Our starting design is an antibody Fv that sits with all three VH binding loops and the first VL loop against its target, a DUF2249 domain-containing protein from Pannonibacter. The structures and binding effects described here are all predictions, and none has been measured.

The target sequence is: MTVPQFETIPAIDVCGLPCVIRRALVCETFDALQPGGFFDLVNDRDPSPLKAQFAQRSVAGFTWDILESGPQIWRVRIGRP

The starting design is: VH: QVQLQESGPGLVKPSETLSLTCTVSGFSLGGKDVHWVRQAPGKGLEWLGVIISNIYRKYNTPFTSRLTISVDTSKNQFSLKLSSVTAADTAVYYCARLQSVQPDHWGQGTLVTVSS VL: EIVLTQSPDFQSVTPKEKVTITCRASQSVRNRLHWYQQKPDQSPKLLIKHATELESGIPSRFSGSGSGTDFTLTINSLEAEDAATYYCQQSLTSRYTFGQGTKLEIK

Computed backbone of the complex, before any changes:
């Protein structure tokens, strides 16, 4: 699978998934980003623990812009500098 | 854009394994989920299961012993196998991308008839 | 398992009327409730996502409302092309379910 030809920034919906799977999907999506790209994470609970786990592996850094902060849905824009 | 197309035999004998392929093109970044949904003639939609990015599978409870969903990422092909079929498994089978944060995409569906 | 129960199962409707279809969930699905339209011999088409969000390209006569367990799909000023079967679907968990369907026919 090669890098896509388009620049569309997708959103991923991890609601209802086990924590390990949410982390894996966030990592997979982030690693596929081009520099300067970003995507939205839609989560059904506070993503602070997920942020912490993701941050431990991200040597080059990332951005984390909260777009919606519960109580039902959290939406965060995650970017690659 | 994203396109999905089901393929496979239209006729399967009872007790054998129903085997379908969903070929997908135009995936965007993000989760690569493919759902399987079926519809018996004159009946409603029945969700069978999902595979997400080859790392997560979930099957509808009645099908956990008979259903296998898999992916061949080199061919962008998703597979469904349903073993030990009966006439009750006669249906139109759809593969679909049902991410609510992205546009919904469905294949055209393929009728599989289980007949002796 | 989260059961979605639609009402009515079937309705014969007149063009230009307002039509209301309901979906009741066996437990709260928050706003994770979606509406599909299916015409004969066609694949389902998403109309409304997250209870109230109109999908791109869907006519504005369609609207959705509700949260938690009680949801409504409304068609304001029904058109003949709206004769179809309508399904609600929940995505609160990774195990999705559909309602049993509501068939609308034109008188």
């Amino acid at each position: 699978m090669t890098v896509p030809q388009f620049e569309t920034i997708p959103a991923i919906d991890v609601c209802g998934l086990p924590c390990v799977i949410r982390r894996a999907l966030v990592c997979e999506t982030f690693d596929a980003l081009q520099p300067g790209g970003f995507f939205d994470l839609v989560n059904d609970r506070d993503p602070s623990p997920l942020k912490a786990q993701f941050a431990q592996r991200s040597v080059a850094g990332f951005t984390w812009d909260i777009l919606e902060s519960g109580p039902q849905i959290w939406r965060v824009r995650i970017g690659r500098p | 854009q994203v396109q999905l197309q089901e393929s496979g035999p239209g006729l399967v004998k009872p007790s054998e394994t129903l085997s379908l392929t969903c070929t997908v093109s135009g995936f965007s970044l993000g989760g690569k989920d493919v759902h399987w949904v079926r519809q018996a003639p004159g009946k409603g939609l029945e969700w069978l299961g999902v595979i997400i990015s080859n790392i997560y599978r979930k099957y509808n409870t009645p099908f956990t012993s008979r259903l296998t969903i898999s992916v061949d990422t080199s061919k962008n092909q998703f597979s469904l196998k349903l073993s030990s079929v009966t006439a009750a498994d006669t249906a139109v089978y759809y593969c679909a991308r049902l991410q609510s944060v992205q546009p919904d995409h469905w294949g055209q569906g393929t009728l599989v008839t289980v007949s002796s | 398992e989260i059961v979605l129960t639609q009402s009515p199962d079937f309705q014969s409707v007149t063009p230009k009327e307002k039509v209301t279809i309901t979906c009741r969930a066996s437990q709260s699905v928050r706003n994770r409730l979606h509406w599909y339209q299916q015409k004969p011999d066609q694949s389902p088409k998403l109309l409304i996502k997250h209870a109230t969000e109109l999908e791109s390209g869907i006519p504005s006569r369609f609207s959705g409302s509700g949260s938690g367990t009680d949801f409504t799909l409304t068609i304001n000023s029904l058109e003949a092309e709206d004769a179809a079967t309508y399904y609600c679907q929940q995505s609160l968990t990774s195990r999705y379910t559909f309602g049993q369907g509501t068939k609308l026919e034109i008188k």

Numbering runs sequentially along each chain. In CDR-H2, VH Ile52, Ile55 and Tyr56 cover a hydrophobic patch around target Leu17, Ile21 and Leu25, while VH Ser53 hydrogen-bonds to target Glu28. In CDR-H1, VH Leu29 rests on target Pro10, Ala32 and Leu33. Target Asp13 receives a hydrogen bond from VH Ser100, packing from VH Val101 and a salt bridge from VL Arg32. VL Arg30 reaches the target backbone at Asp44 and Gln72.

We begin with VH Q99D, in CDR-H3, and the predicted effect is neutral. The glutamine only grazes target Ala11. The aspartate brings a negative charge near target Asp13, and VL Arg30 loses its bond to target Asp44, yet neither change seems to cost much. The starting design remains the running best.

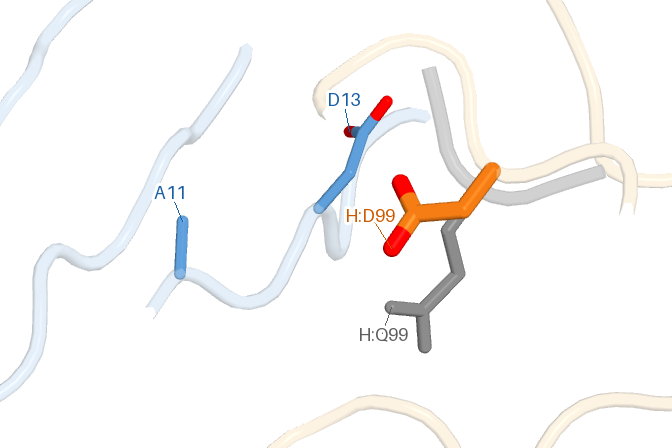
VH Q99D beside target Ala11 and Asp13, with the old side chain in gray, the new one in orange and target residues in blue. Dashes in these pictures mark polar contacts in a single prediction; the text goes by what most predictions agree on, which may be fewer bonds.

The next step pairs VH Y56R with VL S94T, and it is predicted to be severely damaging. VH Tyr56 lies against target Leu17, Pro18 and Ile21, whereas VL Ser94 only brushes target Gly16 and Leu17. The variant cannot be placed reliably. A charge on the hydrophobic patch is a plausible cause, though the two substitutions are not separated.

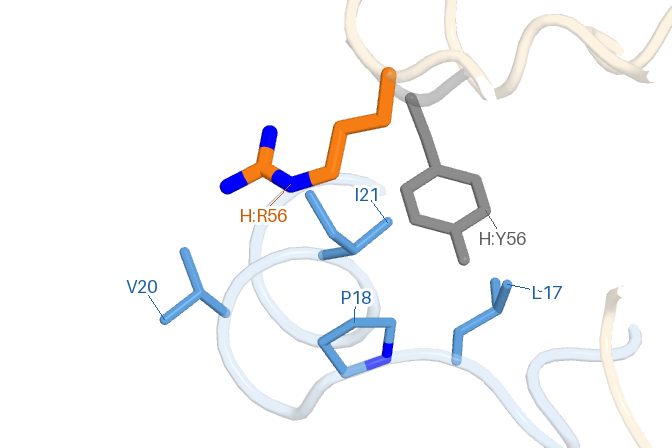
VH Y56R, laid onto the earlier pose, with target Leu17, Pro18, Val20 and Ile21.

With VH Q102W and VL N31M, the design is expected to be a much weaker binder. Both original residues make glancing contacts, VH Gln102 with target Pro10 and Ala11, and VL Asn31 with target Gln72 and Ile73. Larger, greasier side chains may not fit these margins, but without a dependable pose the contacts cannot tell us.

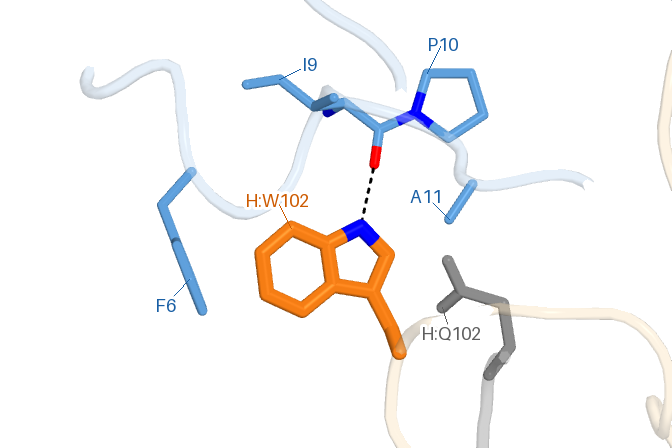
VH Q102W with target Phe6, Ile9, Pro10 and Ala11.

Now take VH L29F, VH G30N and VL R32Y together: the predicted effect is strongly negative. The step enlarges an already packed leucine, adds a side chain where glycine skims target Ile12 and Thr29, and removes the arginine that pairs with target Asp13. No convincing pose emerges, and any of the three could be responsible.

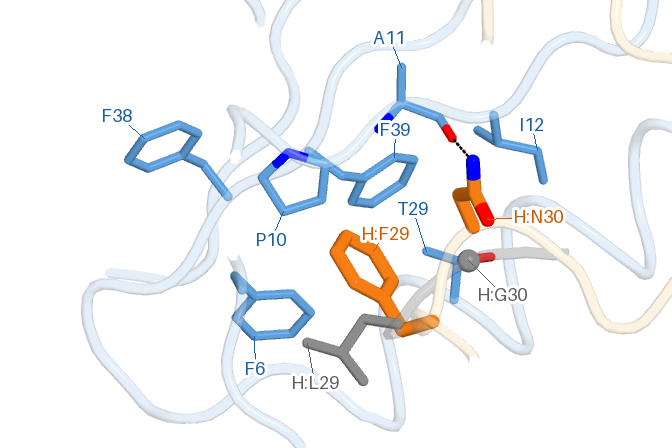
VH L29F and G30N among target residues including Pro10, Ala11, Ile12 and Thr29.

The combination of VH G30E, G31V and S53D is predicted to be damaging. Both glycines lie lightly against target Ile12, and the serine bonds to target Glu28. The new arrangement is uncertain, but an aspartate could repel that glutamate, and replacing two glycines could restrict the shape of CDR-H1.

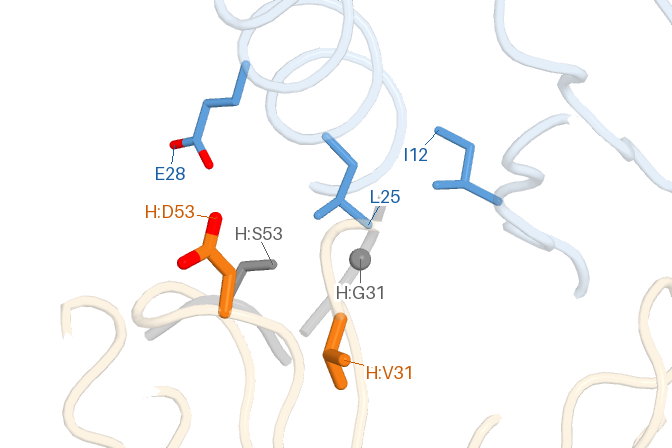
VH S53D and G31V with target Ile12, Leu25 and Glu28.

For VH Y56L alone, the predicted effect is strongly negative. The tyrosine's seat on target Leu17, Pro18 and Ile21 gives way to a complex with no reliable pose. Leucine is hydrophobic too, so we can infer that this spot needs something more, perhaps the reach and broad face of the ring. The running best is still our starting design.

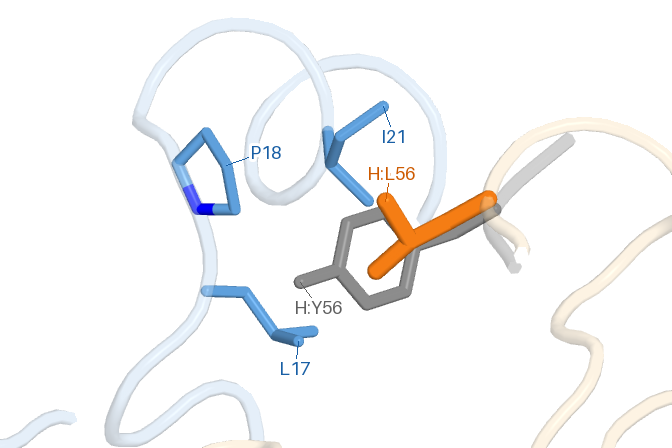
VH Y56L, laid onto the earlier pose, with target Leu17, Pro18 and Ile21.

Next comes VH K32H, in CDR-H1, which is predicted to be advantageous. The lysine has no lasting contact with the target. The histidine settles against target Leu25 and Glu28 and hydrogen-bonds to target Glu28 and Thr29. A compact ring with polar nitrogens seems to suit this partly polar helix, enough to outweigh VH Ile55 leaving target Leu25 and VL Arg30 releasing target Asp44. This becomes the running best.

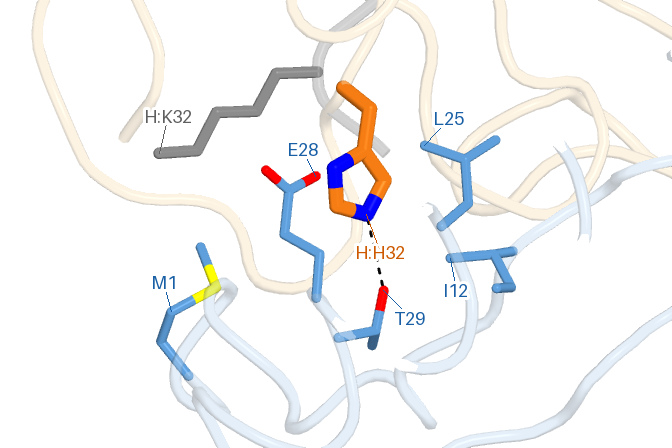
VH K32H with target residues including Ile12, Leu25, Glu28 and Thr29.

On that background, VH H32Y, VH Q99D and VL L92Y give what is expected to be a far weaker binder. VH Gln99 and VL Leu92 have only faint contacts, while the histidine holds two target side chains, Glu28 and Thr29. A longer tyrosine may be unable to reproduce those bonds, but with three substitutions and no trustworthy pose, that remains a guess.

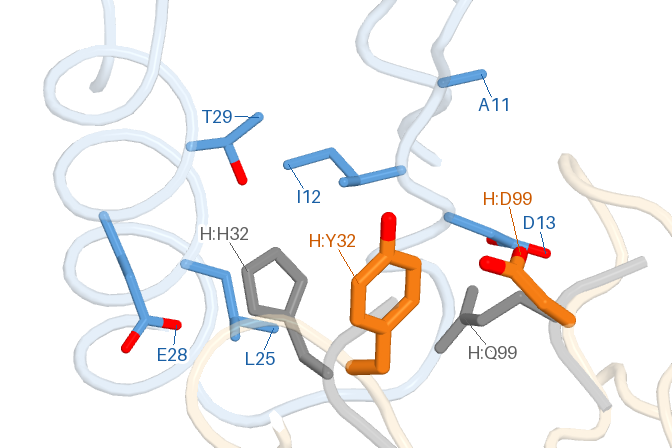
VH H32Y and Q99D, laid onto the earlier pose, with target Ala11, Ile12, Asp13, Leu25, Glu28 and Thr29.

Now take VH D33N, V34L and Q99D together: the predicted effect is strongly positive. VH Asp33 has no steady partner on the target, but the asparagine lies against target Asp13 and hydrogen-bonds to its backbone. A neutral amide can plausibly approach that acid where a carboxylate cannot. VH position 34 stays out of contact, and VH Asp99 merely grazes target Ala11, though we cannot assign the gain to one substitution.

The pose also shifts. VH Gly31 forms a backbone-to-backbone hydrogen bond with target Ala11, VH Ile52 gains target Ile12, and VH Ser53 bonds to target Thr29, while VH Leu29 leaves target Pro10, Thr29 and Ala32. We carry all three substitutions forward.

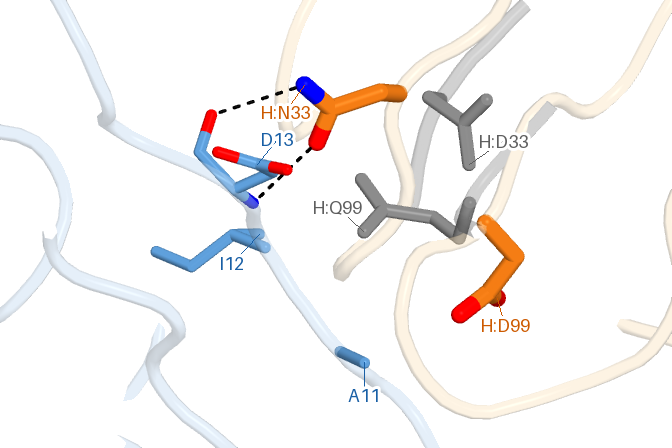
VH D33N and Q99D, with the old binder laid onto the new pose, beside target Ala11, Ile12 and Asp13.

VH I52V is predicted to be tolerated, with essentially no change. Valine is one carbon shorter but keeps the branched hydrophobic shape, and it meets the same target residues, Ile12 and Leu25. The running best keeps its isoleucine.

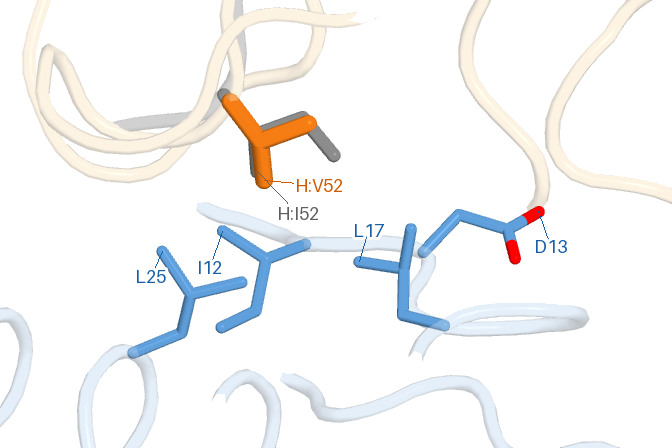
VH I52V with target Ile12, Asp13, Leu17 and Leu25.

With VH G30R, we expect a weaker binder. The glycine makes no stable contact in this pose, and the arginine adds one with target Ala32, so the contacts do not explain the loss. Perhaps the loop benefits from glycine's backbone freedom. We keep the glycine.

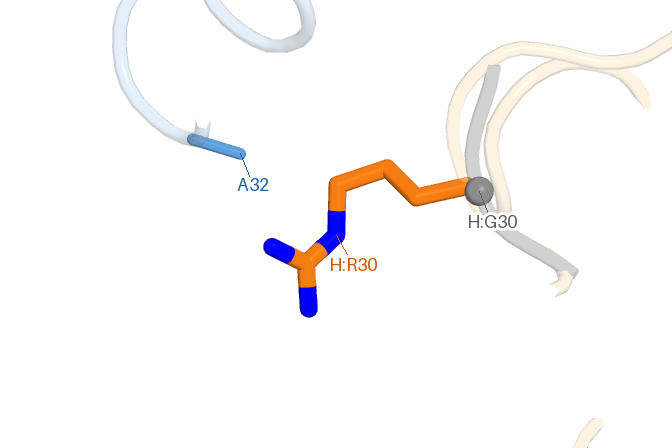
VH G30R beside target Ala32.

The substitution VH I52P is predicted to be highly damaging. Isoleucine sits on target Ile12 and Leu25, and with proline the antibody finds no well-defined placement. Since valine is tolerated, the smaller size is probably not the main issue. Proline constrains the backbone and removes its amide hydrogen, which may distort CDR-H2.

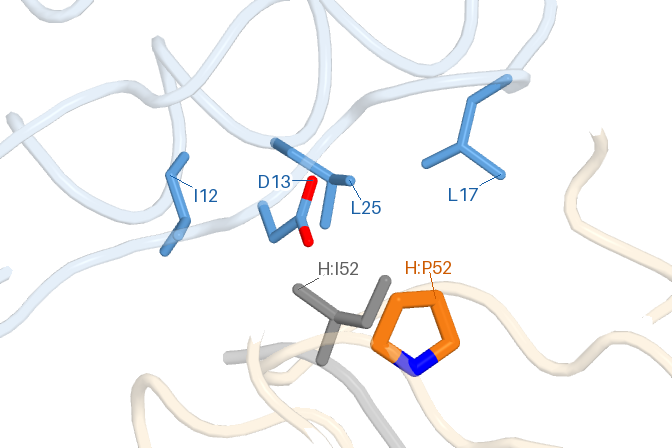
VH I52P with target Ile12, Asp13, Leu17 and Leu25.

When VH I52P comes with VH S100V, the predicted effect is again strongly negative. The serine touches target Val42 and hydrogen-bonds to target Asp13, a bond that valine's side chain cannot make. The pose is unresolved here too, and because proline alone does so much harm, we learn little about the valine.

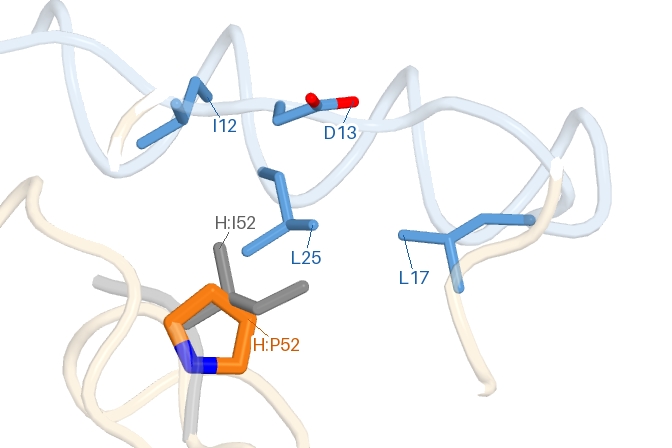
VH I52P, laid onto the earlier pose, with target Ile12, Asp13, Leu17 and Leu25.

Over in CDR-L3, VL S94G has a neutral predicted effect. The serine rests on target Leu17, whereas the glycine makes a main-chain hydrogen bond with the backbone of target Cys15. VH His32 also picks up target Pro10, and VL Tyr96 bonds to target Asp13. These gains may simply offset the lost packing and added flexibility, and the running best stays as it is.

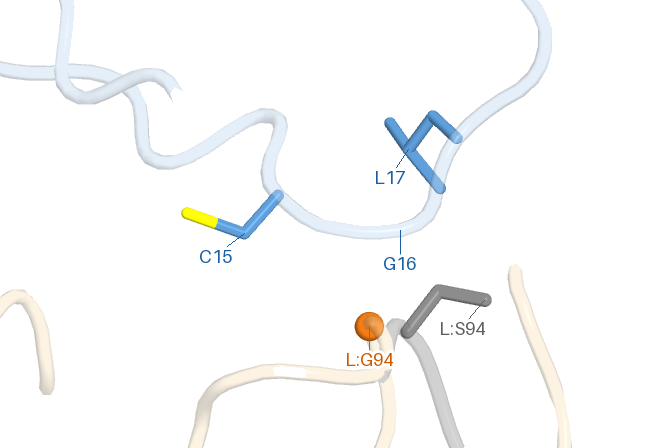
VL S94G with target Cys15, Gly16 and Leu17.

A step combining VH H32Y, VH N33D and VL R30G is expected to give a much weaker binder. Since the pose shifted, the histidine only skims the target from Thr8 to Ile12. The other two residues hold the target backbone, VH Asn33 at Asp13 and VL Arg30 at Asp44 and Gln72. Losing those donors and returning an acid near target Asp13 could both hurt, though the variant has no credible pose to check.

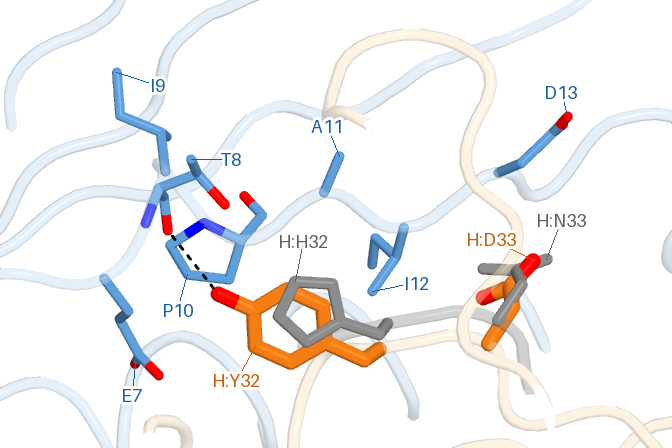
VH H32Y and N33D along the target segment from Glu7 to Asp13.

With VH D99Y and Q102N, the design is expected to be a stronger binder. The aspartate scarcely reaches target Ala11, and the tyrosine makes no consistent contact. The asparagine keeps the glutamine's packing on target Thr8 and Ile9 and its bond to that isoleucine's backbone. The new contacts come from neighbors, with VH Ser100 pressing against target Asp13 and VH Val101 against target Ile9. Removing a charge and shortening an amide may let CDR-H3 settle closer, but neither is tested alone. Both are kept.

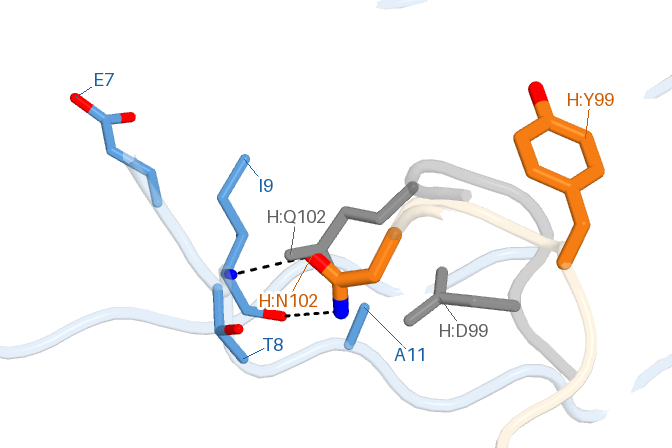
VH Q102N and D99Y with target Glu7, Thr8, Ile9 and Ala11.

That gives us the best design overall, which carries VH K32H, D33N, V34L, Q99Y and Q102N relative to the start, with VL unchanged. Its interface is modelled with confidence, and it is expected to be a much stronger binder than the starting design.

Its sequence is: VH: QVQLQESGPGLVKPSETLSLTCTVSGFSLGGHNLHWVRQAPGKGLEWLGVIISNIYRKYNTPFTSRLTISVDTSKNQFSLKLSSVTAADTAVYYCARLYSVNPDHWGQGTLVTVSS VL: EIVLTQSPDFQSVTPKEKVTITCRASQSVRNRLHWYQQKPDQSPKLLIKHATELESGIPSRFSGSGSGTDFTLTINSLEAEDAATYYCQQSLTSRYTFGQGTKLEIK

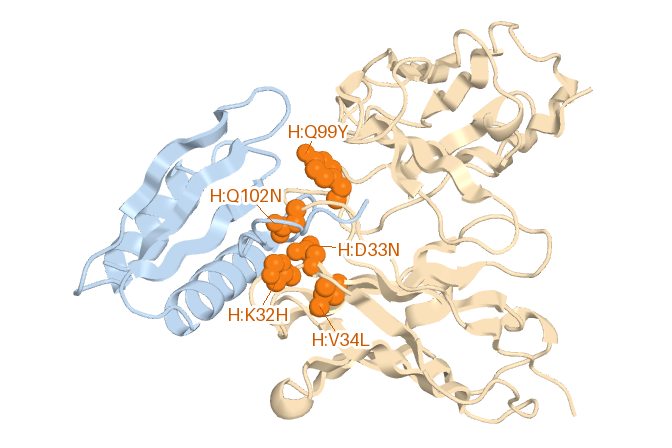
The whole final complex, with the target in pale blue, the binder in pale orange and the side chains that differ from the start as orange spheres.

So what does this target want from a binder? Around target Asp13, the predictions favor neutral hydrogen-bonding side chains at VH Asn33 and Ser100, and a positive charge at VL Arg32. Along target Thr8 to Ala11, they favor a close fit, with a backbone bond from VH Gly31, a small hydrophobic residue at VH Val101 and an amide at VH position 102. VL Arg30 supplies a long donor to the target backbone at Asp44 and Gln72.

On the target's hydrophobic patch of Ile12, Leu17, Ile21 and Leu25, the predictions favor isoleucine or valine at VH position 52 and tyrosine at VH position 56, with VH Ile55 alongside and the hydroxyl of VH Ser53 reaching target Thr29.

They argue against proline at VH position 52, leucine at VH position 56 and arginine at VH position 30. Less firmly, because these come only in combinations, they also discourage acids at VH positions 33 and 53, tyrosine at VH position 32, a charge at VH position 56, tryptophan at VH position 102, and the loss of VL Arg30 or Arg32.